The binder covers a helical face of a DUF305 domain-containing protein from Hyphomicrobiales, a largely hydrophobic surface rich in methionine and dotted with charged side chains.

Target sequence: MKRFTFSLFALGLLVASPALAQDHSGHAAGMAHDKTSAAYMEAMKRMDAAMASAPMSGKPGVDFAEMMIPHHQSAIDMAKAYLESGENDPTITKIARDVVASQEREIAELRDWLKAHGGQ

Starting minibinder, 93 residues long: DLAGLFEDVKTPREAMKASRKAQKLGENLPITKEEFEKVAEAVKKAAKKLNLVADSMFAYLDKEAKKAGDDEKKLRELHEDYLIFLNFLATWQ

Structure prediction before any mutation:
Amino acid sequence: MKRFTFSLFALGLLVASPALAQDHSGHAAGMAHDKTSAAYMEAMKRMDAAMASAPMSGKPGVDFAEMMIPHHQSAIDMAKAYLESGENDPTITKIARDVVASQEREIAELRDWLKAHGGQ
Amino acid sequence: DLAGLFEDVKTPREAMKASRKAQKLGENLPITKEEFEKVAEAVKKAAKKLNLVADSMFAYLDKEAKKAGDDEKKLRELHEDYLIFLNFLATWQ
């Protein structure tokens, strides 16, 4: 299972998992869902701004790393928002915790690689 | 007509191109309630045509749009939110 495929799958699961994230809306629990949805939207806005302002060097590895860092940060932000939502589904909770841990490490690795290659 | 940018979208890449163009053109335009509603519906239709799974987030955005009413400052912010969400969905595919 490739690292980036897992990261994209996990992000899609958190955003595109309608059965678990789309609880039976229309009752008072809807305010808790709105707060979590707002946090997801804010994470997406931060990612979009960072990716829109990223310089494109033309070097594939540098460009990949520059784009993947904000993508990973967005996945971390959304996973944390889920963990704070109060839903506590055991499957999604495990995935969200794994996303936070693994993608924080990957961001550090990408940043270290950029220091060694992107400044030159 | 910003909503018209989405009429012929057939792929996620085309959806992102339409969305980015709508973002750029909209920077200098007032976003009236009527134009906002046209664009929001066009974005949701494009997402549905492309089988992008998005219903709960669009329901949240629609709820926020109802709260905004005629507040053009909030409608401009929500206009960006619909477009950014479509960008996100299109990138995911």
């Amino acid at each position: 299972m490739k690292r980036f495929t897992f990261s994209l799958f996990a992000l899609g699961l958190l955003v595109a998992s309608p059965a678990l994230a789309q609880d039976h809306s229309g009752h008072a629990a809807g305010m808790a869902h709105d707060k979590t949805s707002a946090a997801y939207m804010e994470a997406m806005k931060r990612m979009d701004a960072a990716m829109a302002s990223a310089p494109m060097s033309g070097k594939p590895g540098v460009d990949f790393a520059e784009m993947m860092i904000p993508h990973h940060q967005s996945a971390i932000d959304m996973a944390k928002a889920y963990l704070e939502s109060g839903e506590n589904d055991p499957t999604i909770t495990k995935i969200a915790r794994d996303v936070v841990a693994s993608q924080e490490r990957e961001i550090a690795e990408l940043r270290d690689w950029l220091k060694a290659h992107g400044g030159q | 007509d910003l909503a018209g940018l989405f009429e012929d979208v057939k792929t996620p890449r085309e959806a992102m191109k339409a969305s980015r163009k709508a973002q750029k053109l909209g920077e200098n335009l007032p976003i009236t309630k009527e134009e906002f509603e046209k664009v929001a519906e066009a974005v949701k239709k494009a997402a549905k045509k492309l089988n992008l799974v998005a219903d709960s987030m669009f329901a949240y955005l629609d709820k926020e749009a109802k709260k905004a009413g005629d507040d053009e400052k909030k409608l401009r912010e929500l206009h960006e939110d619909y477009l950014i969400f479509l960008n996100f969905l299109a990138t995911w595919q």

Every structure here, and every judgement of whether a mutation helps, harms or preserves binding, is computed rather than measured.

The binder mainly uses its fourth and fifth helices. From helix 4, Met57, Tyr60 and Lys63 cover the target between Asp34 and Tyr40. From helix 5, Ile84, Phe85 and Phe88 gather around the target's Met44. Each mutant is made from, and compared with, the template, meaning the best design so far.

The first mutant changes Ser56 to Thr, Tyr60 to Met and Ile84 to Pro, and predicted affinity falls sharply. No reliable bound arrangement emerges. In the template, Tyr60 rests against the target's Asp34, Ser37 and Ala38, and Ile84 against its Met41, Met44, Lys45 and Asp48. Proline lacks the backbone hydrogen that a helix needs, so it may also distort helix 5.

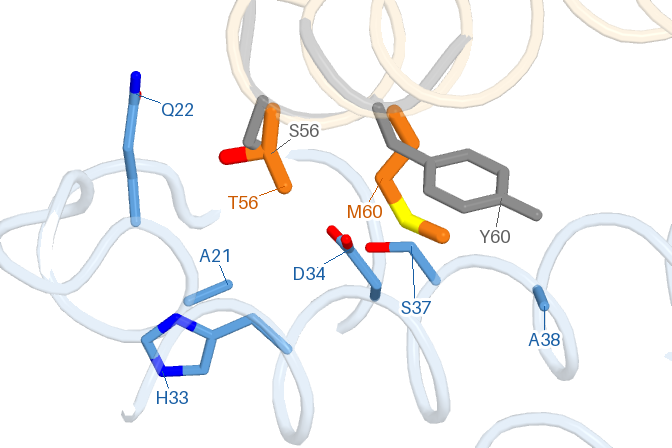
Tyr60 to Met and Ser56 to Thr overlaid on the template's pose, with old side chains gray, new ones orange and target residues, including Asp34 and Ser37, blue. These views use one predicted model apiece and draw its polar contacts as dashes; the description keeps to bonds found in a majority of the models.

Combining Ala40 to Phe, Tyr60 to Phe and Asp81 to Gln is predicted to be damaging. The binder's placement becomes uncertain. Its Ala40 has no steady target contact in the template, but Tyr60 loses its hydroxyl, and neutral glutamine cannot keep Asp81's salt bridge to the target's Lys45.

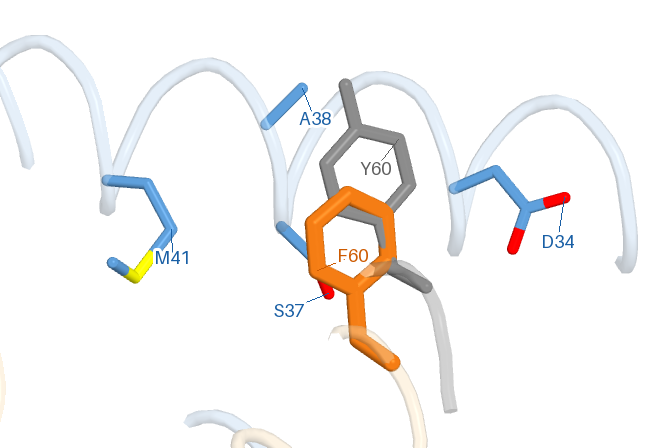
Tyr60 to Phe beside target Asp34, Ser37, Ala38 and Met41.

Asp55 to Gln, Met57 to Phe and Asn87 to His are together predicted to be tolerated, and the template stays. Phe57 retains methionine's contacts with the target's Ser37 and Tyr40 and adds Met41 and Met44, while His87 preserves a hydrogen bond to the target's Asp48. Extra contact need not bring a net gain.

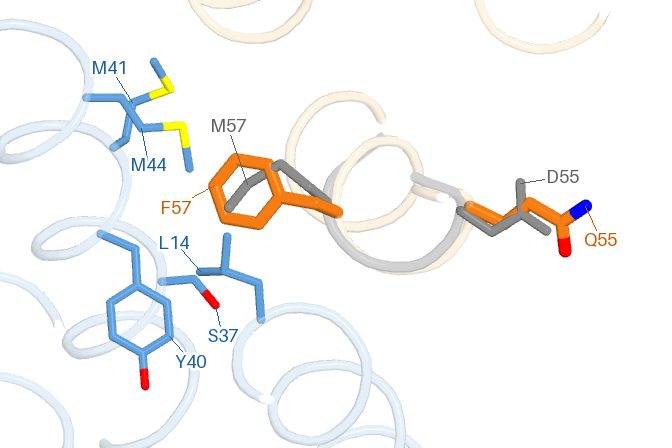
Met57 to Phe and Asp55 to Gln in the mutant's pose, with target Ser37, Tyr40 and Met44.

With Arg20 to Tyr, Ser56 to Leu and Ile84 to Ser, the modelled interaction gets weaker. The complex is too uncertain to read, but tyrosine cannot replace Arg20's salt bridge to the target's Asp48, and small, polar serine probably covers the target's methionines poorly.

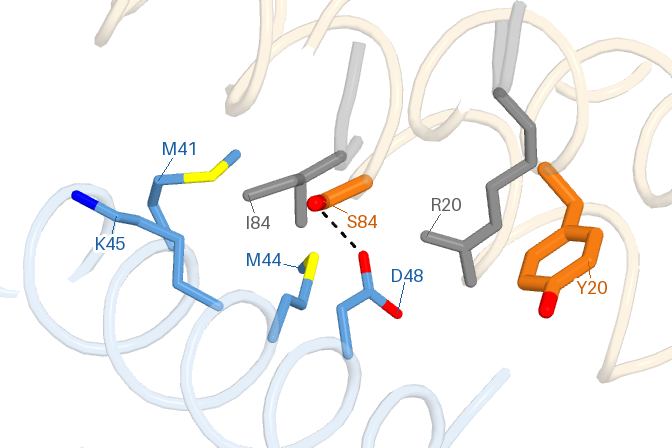
Ile84 to Ser and Arg20 to Tyr near target Met41, Met44 and Asp48.

Predicted affinity also falls when Met57 to Glu accompanies Asp81 to Gln. No dependable docking is found. Plausibly, a carboxylate is costly to bury beside the target's Tyr40, and the charge pairing with its Lys45 is again removed.

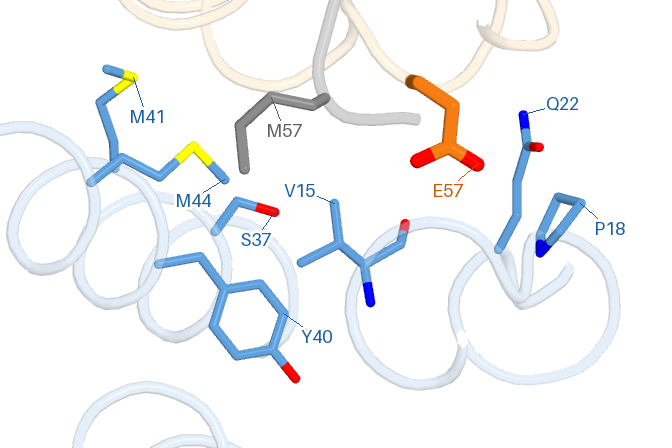
Met57 to Glu overlaid on the template's pose, near target Ser37 and Tyr40.

Gln23 to Arg, in helix 2, is predicted to be advantageous. Glutamine only grazes the target's Asp48, whereas the longer, positive arginine forms a salt bridge with it. The binder's Arg20 and Asn87 lose their bonds to that aspartate, suggesting that position 23 is the better place from which to engage it. This mutant becomes the template.

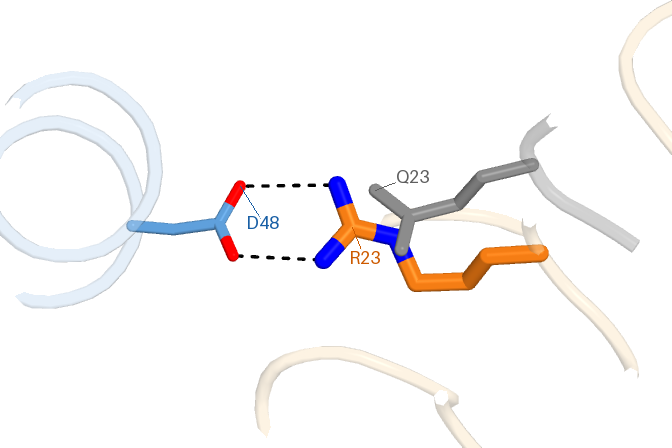
Gln23 to Arg beside target Asp48.

Tyr60 to Glu with Leu61 to Asn makes the modelled interaction much weaker. The binder has no well-defined placement. Glutamate would swap an aromatic ring for a negative charge beside the target's Asp34, likely causing repulsion, and asparagine would put a polar group where Leu61 brushes the target's Met41.

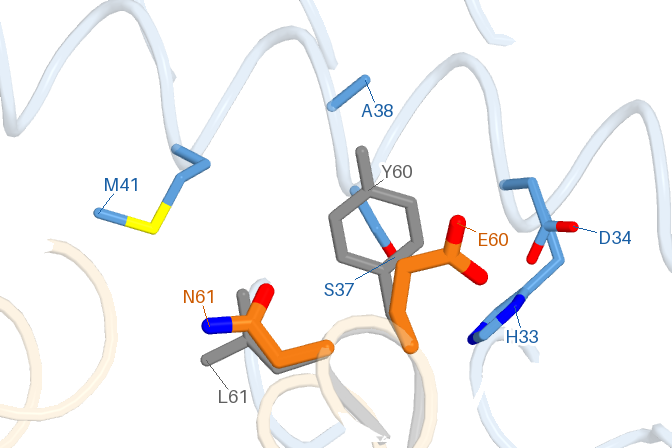
Tyr60 to Glu and Leu61 to Asn on the template's pose, near target Asp34 and Met41.

A mutant carrying Ala54 to Ser, Met57 to Gln and Tyr60 to Phe has lower predicted affinity. The binder shifts, and Gln57 meets the target's Ala16 instead of Ser37 and Tyr40. Phe60 keeps tyrosine's partners and loop residue 54 makes no steady contact, so suspicion falls on position 57, although its effect is not isolated.

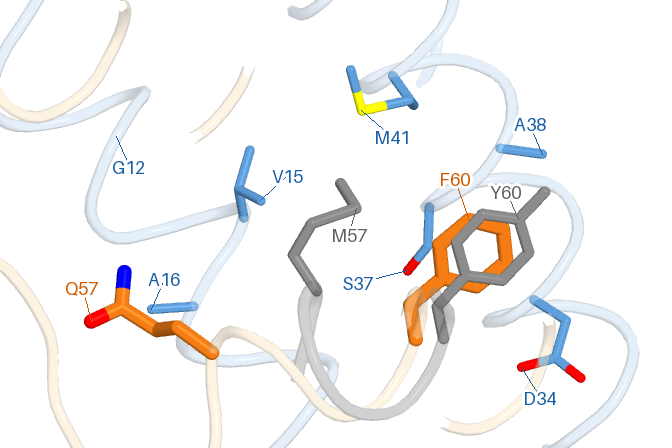
Tyr60 to Phe and Met57 to Gln with target Ala16, Asp34, Ser37 and Ala38.

Phe88 to Asn leaves predicted affinity about level and is not carried forward. The ring touches the target's Met44, Met47 and Met78, while asparagine, in a shifted complex, reaches only Met44. Despite its hydrophobic neighbours, this ring appears dispensable.

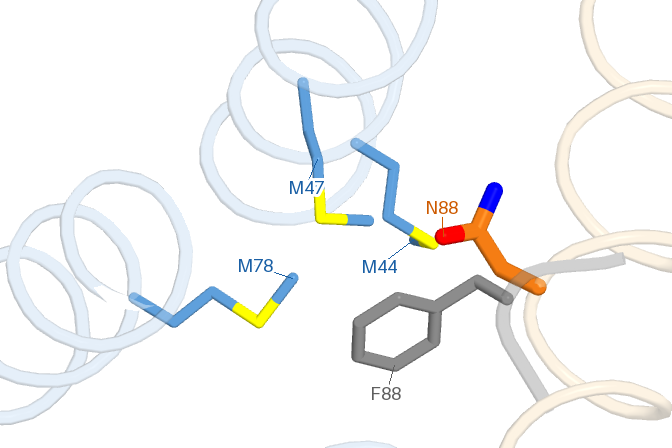
Phe88 to Asn beside target Met44, Met47 and Met78.

Ser56 to Ile, Met57 to Trp and Lys63 to His are jointly predicted to be severely damaging. No trustworthy complex results. Ser56 lies against the target's Leu20 and Ala21 in the template, so added bulk at 56 and 57 may crowd the interface. Mostly neutral histidine is also unlikely to keep Lys63's salt bridge to the target's Asp34.

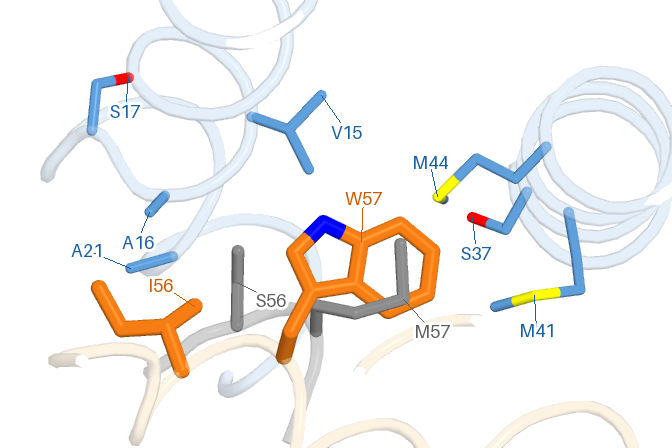
Met57 to Trp and Ser56 to Ile near target Ala21, Ser37 and Met41.

Pairing Ser56 to Val with Asp81 to Tyr sends predicted affinity far down. The binding geometry is unresolved. Branched valine may fit poorly in serine's space, and tyrosine removes the negative charge facing the target's Lys45.

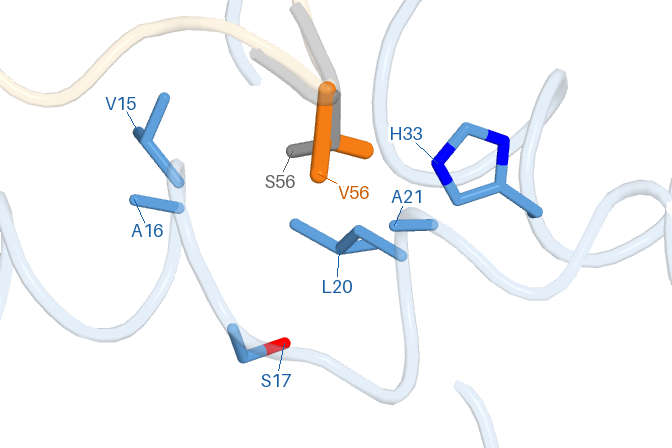
Ser56 to Val overlaid on the template's pose, near target Leu20, Ala21 and His33.

Leu61 to Met is predicted to be tolerated. Either side chain only skims the target's Met41, so this exchange between similar hydrophobic residues alters little. The template keeps leucine.

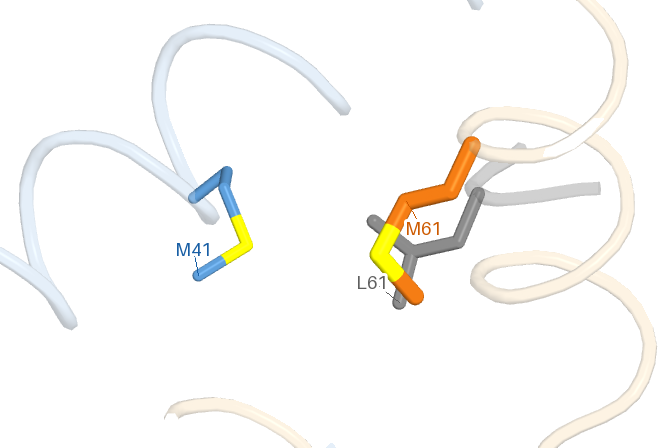
Leu61 to Met beside target Met41.

With Thr91 to Ser and Trp92 to Phe, at the end of helix 5, the modelled interaction gets stronger. Residue 91 has no steady contact in either form, and the smaller ring at 92 stays against the target's Leu8 while losing His71. These contacts do not explain the gain. Both mutations enter the template.

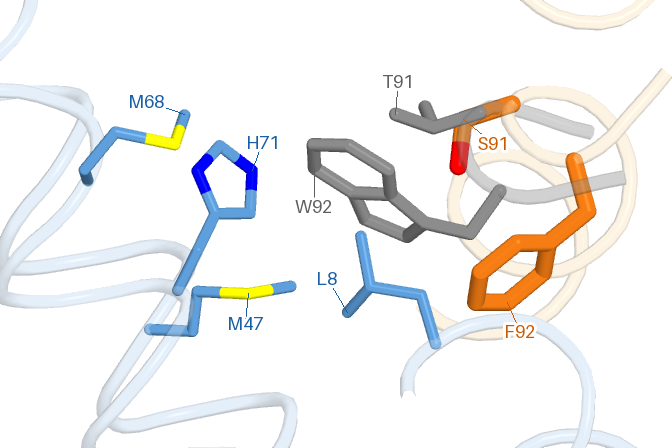
Trp92 to Phe and Thr91 to Ser with target Leu8, Met47 and His71.

Changing Met57 to Ile, Leu61 to Val and Phe85 to Tyr lowers predicted affinity greatly. Yet Ile57 still meets the target's Ser37 and Tyr40, Tyr85 still meets its Met44, and Val61 loses only a faint touch on its Met41. Burying the tyrosine hydroxyl might be costly, but the contacts leave so large a fall unexplained.

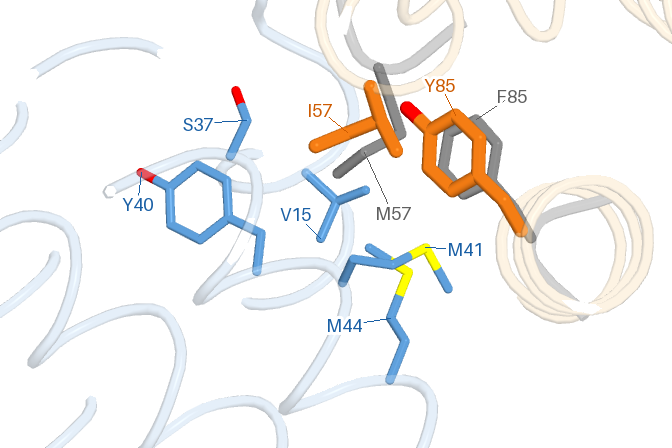
Met57 to Ile and Phe85 to Tyr near target Ser37, Tyr40 and Met44.

Met57 to Trp, Tyr60 to His and Phe85 to Leu leave the modelled interaction far weaker. The binder cannot be placed with confidence. Tryptophan may be too large at 57, while the smaller residues at 60 and 85 could offer less surface around the target's Ala38 and Met44.

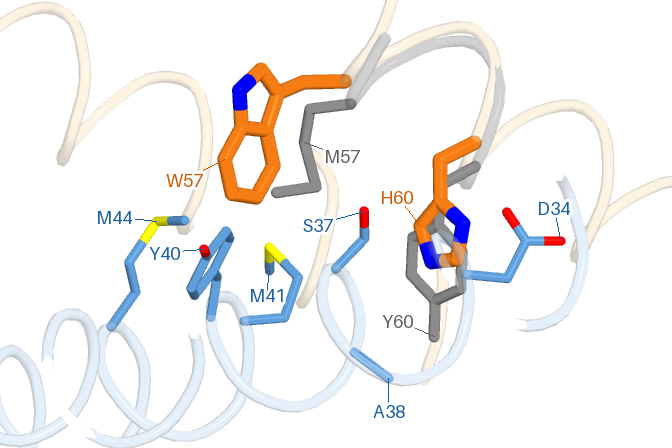
Met57 to Trp and Tyr60 to His with target Asp34, Ser37 and Tyr40.

For Ser56 to Gly, Phe85 to Trp and Phe88 to Gly, predicted affinity rises. Where Phe85 meets only the target's Met44, Trp85 spreads across Val15, Tyr40, Met41, Met44 and Met78. Both glycines make only glancing contact, and removing the ring at 88 plausibly makes room for tryptophan. Ser91 also gains a hydrogen bond to the target's His71, and Phe92 reaches its Met47. All three mutations pass into the template, their separate contributions unknown.

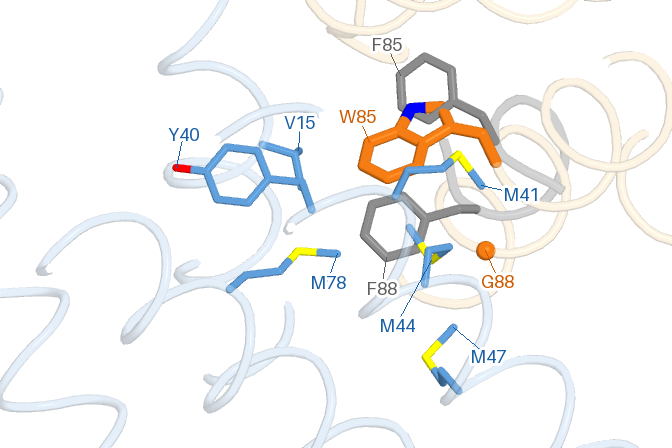
Phe85 to Trp and Phe88 to Gly among target Val15, Tyr40, Met44 and Met78.

Glu37 to Lys, in the binder's helix 3, leaves the modelled interaction essentially unchanged. Neither side chain steadily contacts the target, which probably explains why reversing the charge matters little. Glutamate stays.

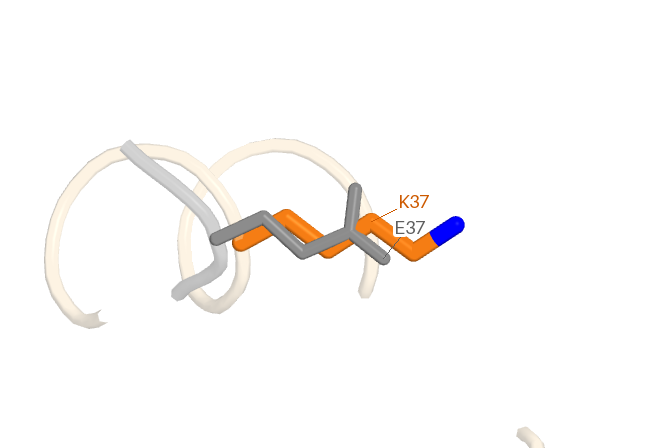
Glu37 to Lys, with no target residue near enough to draw.

Asn51 to Gly, Met57 to Val and His79 to Phe are predicted to be advantageous as a set. Val57 holds the target's Ser37 and Tyr40 but gives up Met41, which Met57 reaches in this template. Residues 51 and 79 make no steady target contact. Elsewhere, the Gly56 backbone gains a hydrogen bond to the target's Ser37, Asp81 settles against its Lys45, and Leu89 against its Val15. The binder may sit more snugly, though no single mutation can be credited. This becomes the template.

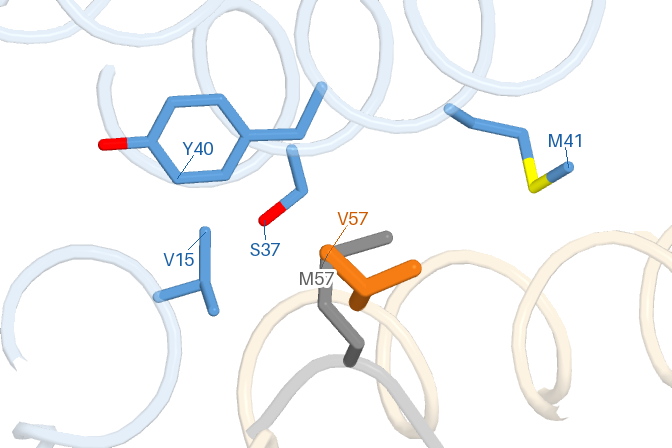
Met57 to Val beside target Val15, Ser37, Tyr40 and Met41.

With Tyr60 to Glu, Ile84 to Leu and Phe92 to His, predicted affinity falls steeply. No convincing bound structure is obtained. The template's Phe92 nestles among the target's Leu8, Leu11, Met44, Met47, His71, Ala75 and Met78, a mostly nonpolar setting that probably suits histidine poorly. Glutamate again risks repelling the target's Asp34, and leucine changes the shape of a central contact.

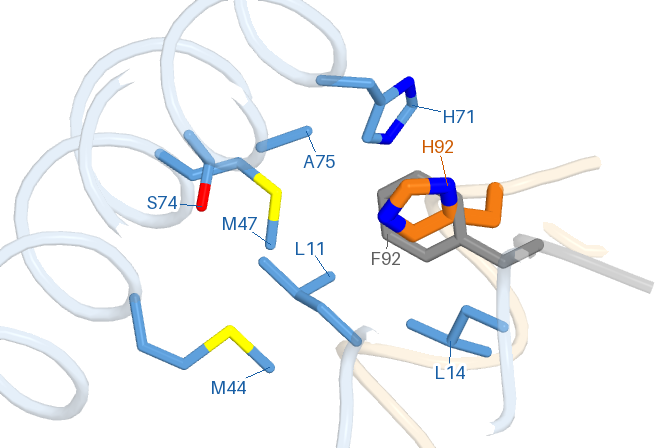
Phe92 to His among target Leu11, Met44, Met47, His71 and Ala75.

The best design is therefore the template carrying Arg23, Gly51, Gly56, Val57, Phe79, Trp85, Gly88, Ser91 and Phe92. Its predicted binding is far better than the starting design's, and its interface is modelled with confidence.

Final sequence: DLAGLFEDVKTPREAMKASRKARKLGENLPITKEEFEKVAEAVKKAAKKLGLVADGVFAYLDKEAKKAGDDEKKLRELFEDYLIWLNGLASFQ

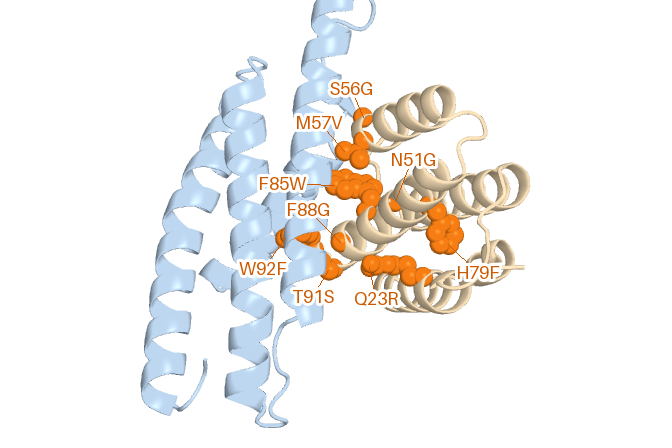
The final complex, with the target pale blue, the binder pale orange and side chains that differ from the start as orange spheres.

Against this target, the predictions favor a hydrophobic helix 5 laid over the methionines: isoleucine at binder position 84, tryptophan at 85 accompanied by glycine at 88, and phenylalanine at 92, supported by Leu89 and a hydrogen bond from Ser91. On helix 4 they favor a very small residue at 56, tyrosine at 60 and a nonpolar side chain at 57, where valine, methionine and phenylalanine are all accommodated, although the isoleucine-containing mutant fares badly. Around this core they favor complementary charges, with the binder's Arg23, Lys63 and Asp81 facing the target's Asp48, Asp34 and Lys45, respectively.

The predictions argue against larger residues at 56, polar residues or tryptophan at 57, negative charge at 60, losing the charge at 81, replacing Ile84, and histidine at 92. These warnings all come from mutants with several mutations, so each remains an inference about the individual position.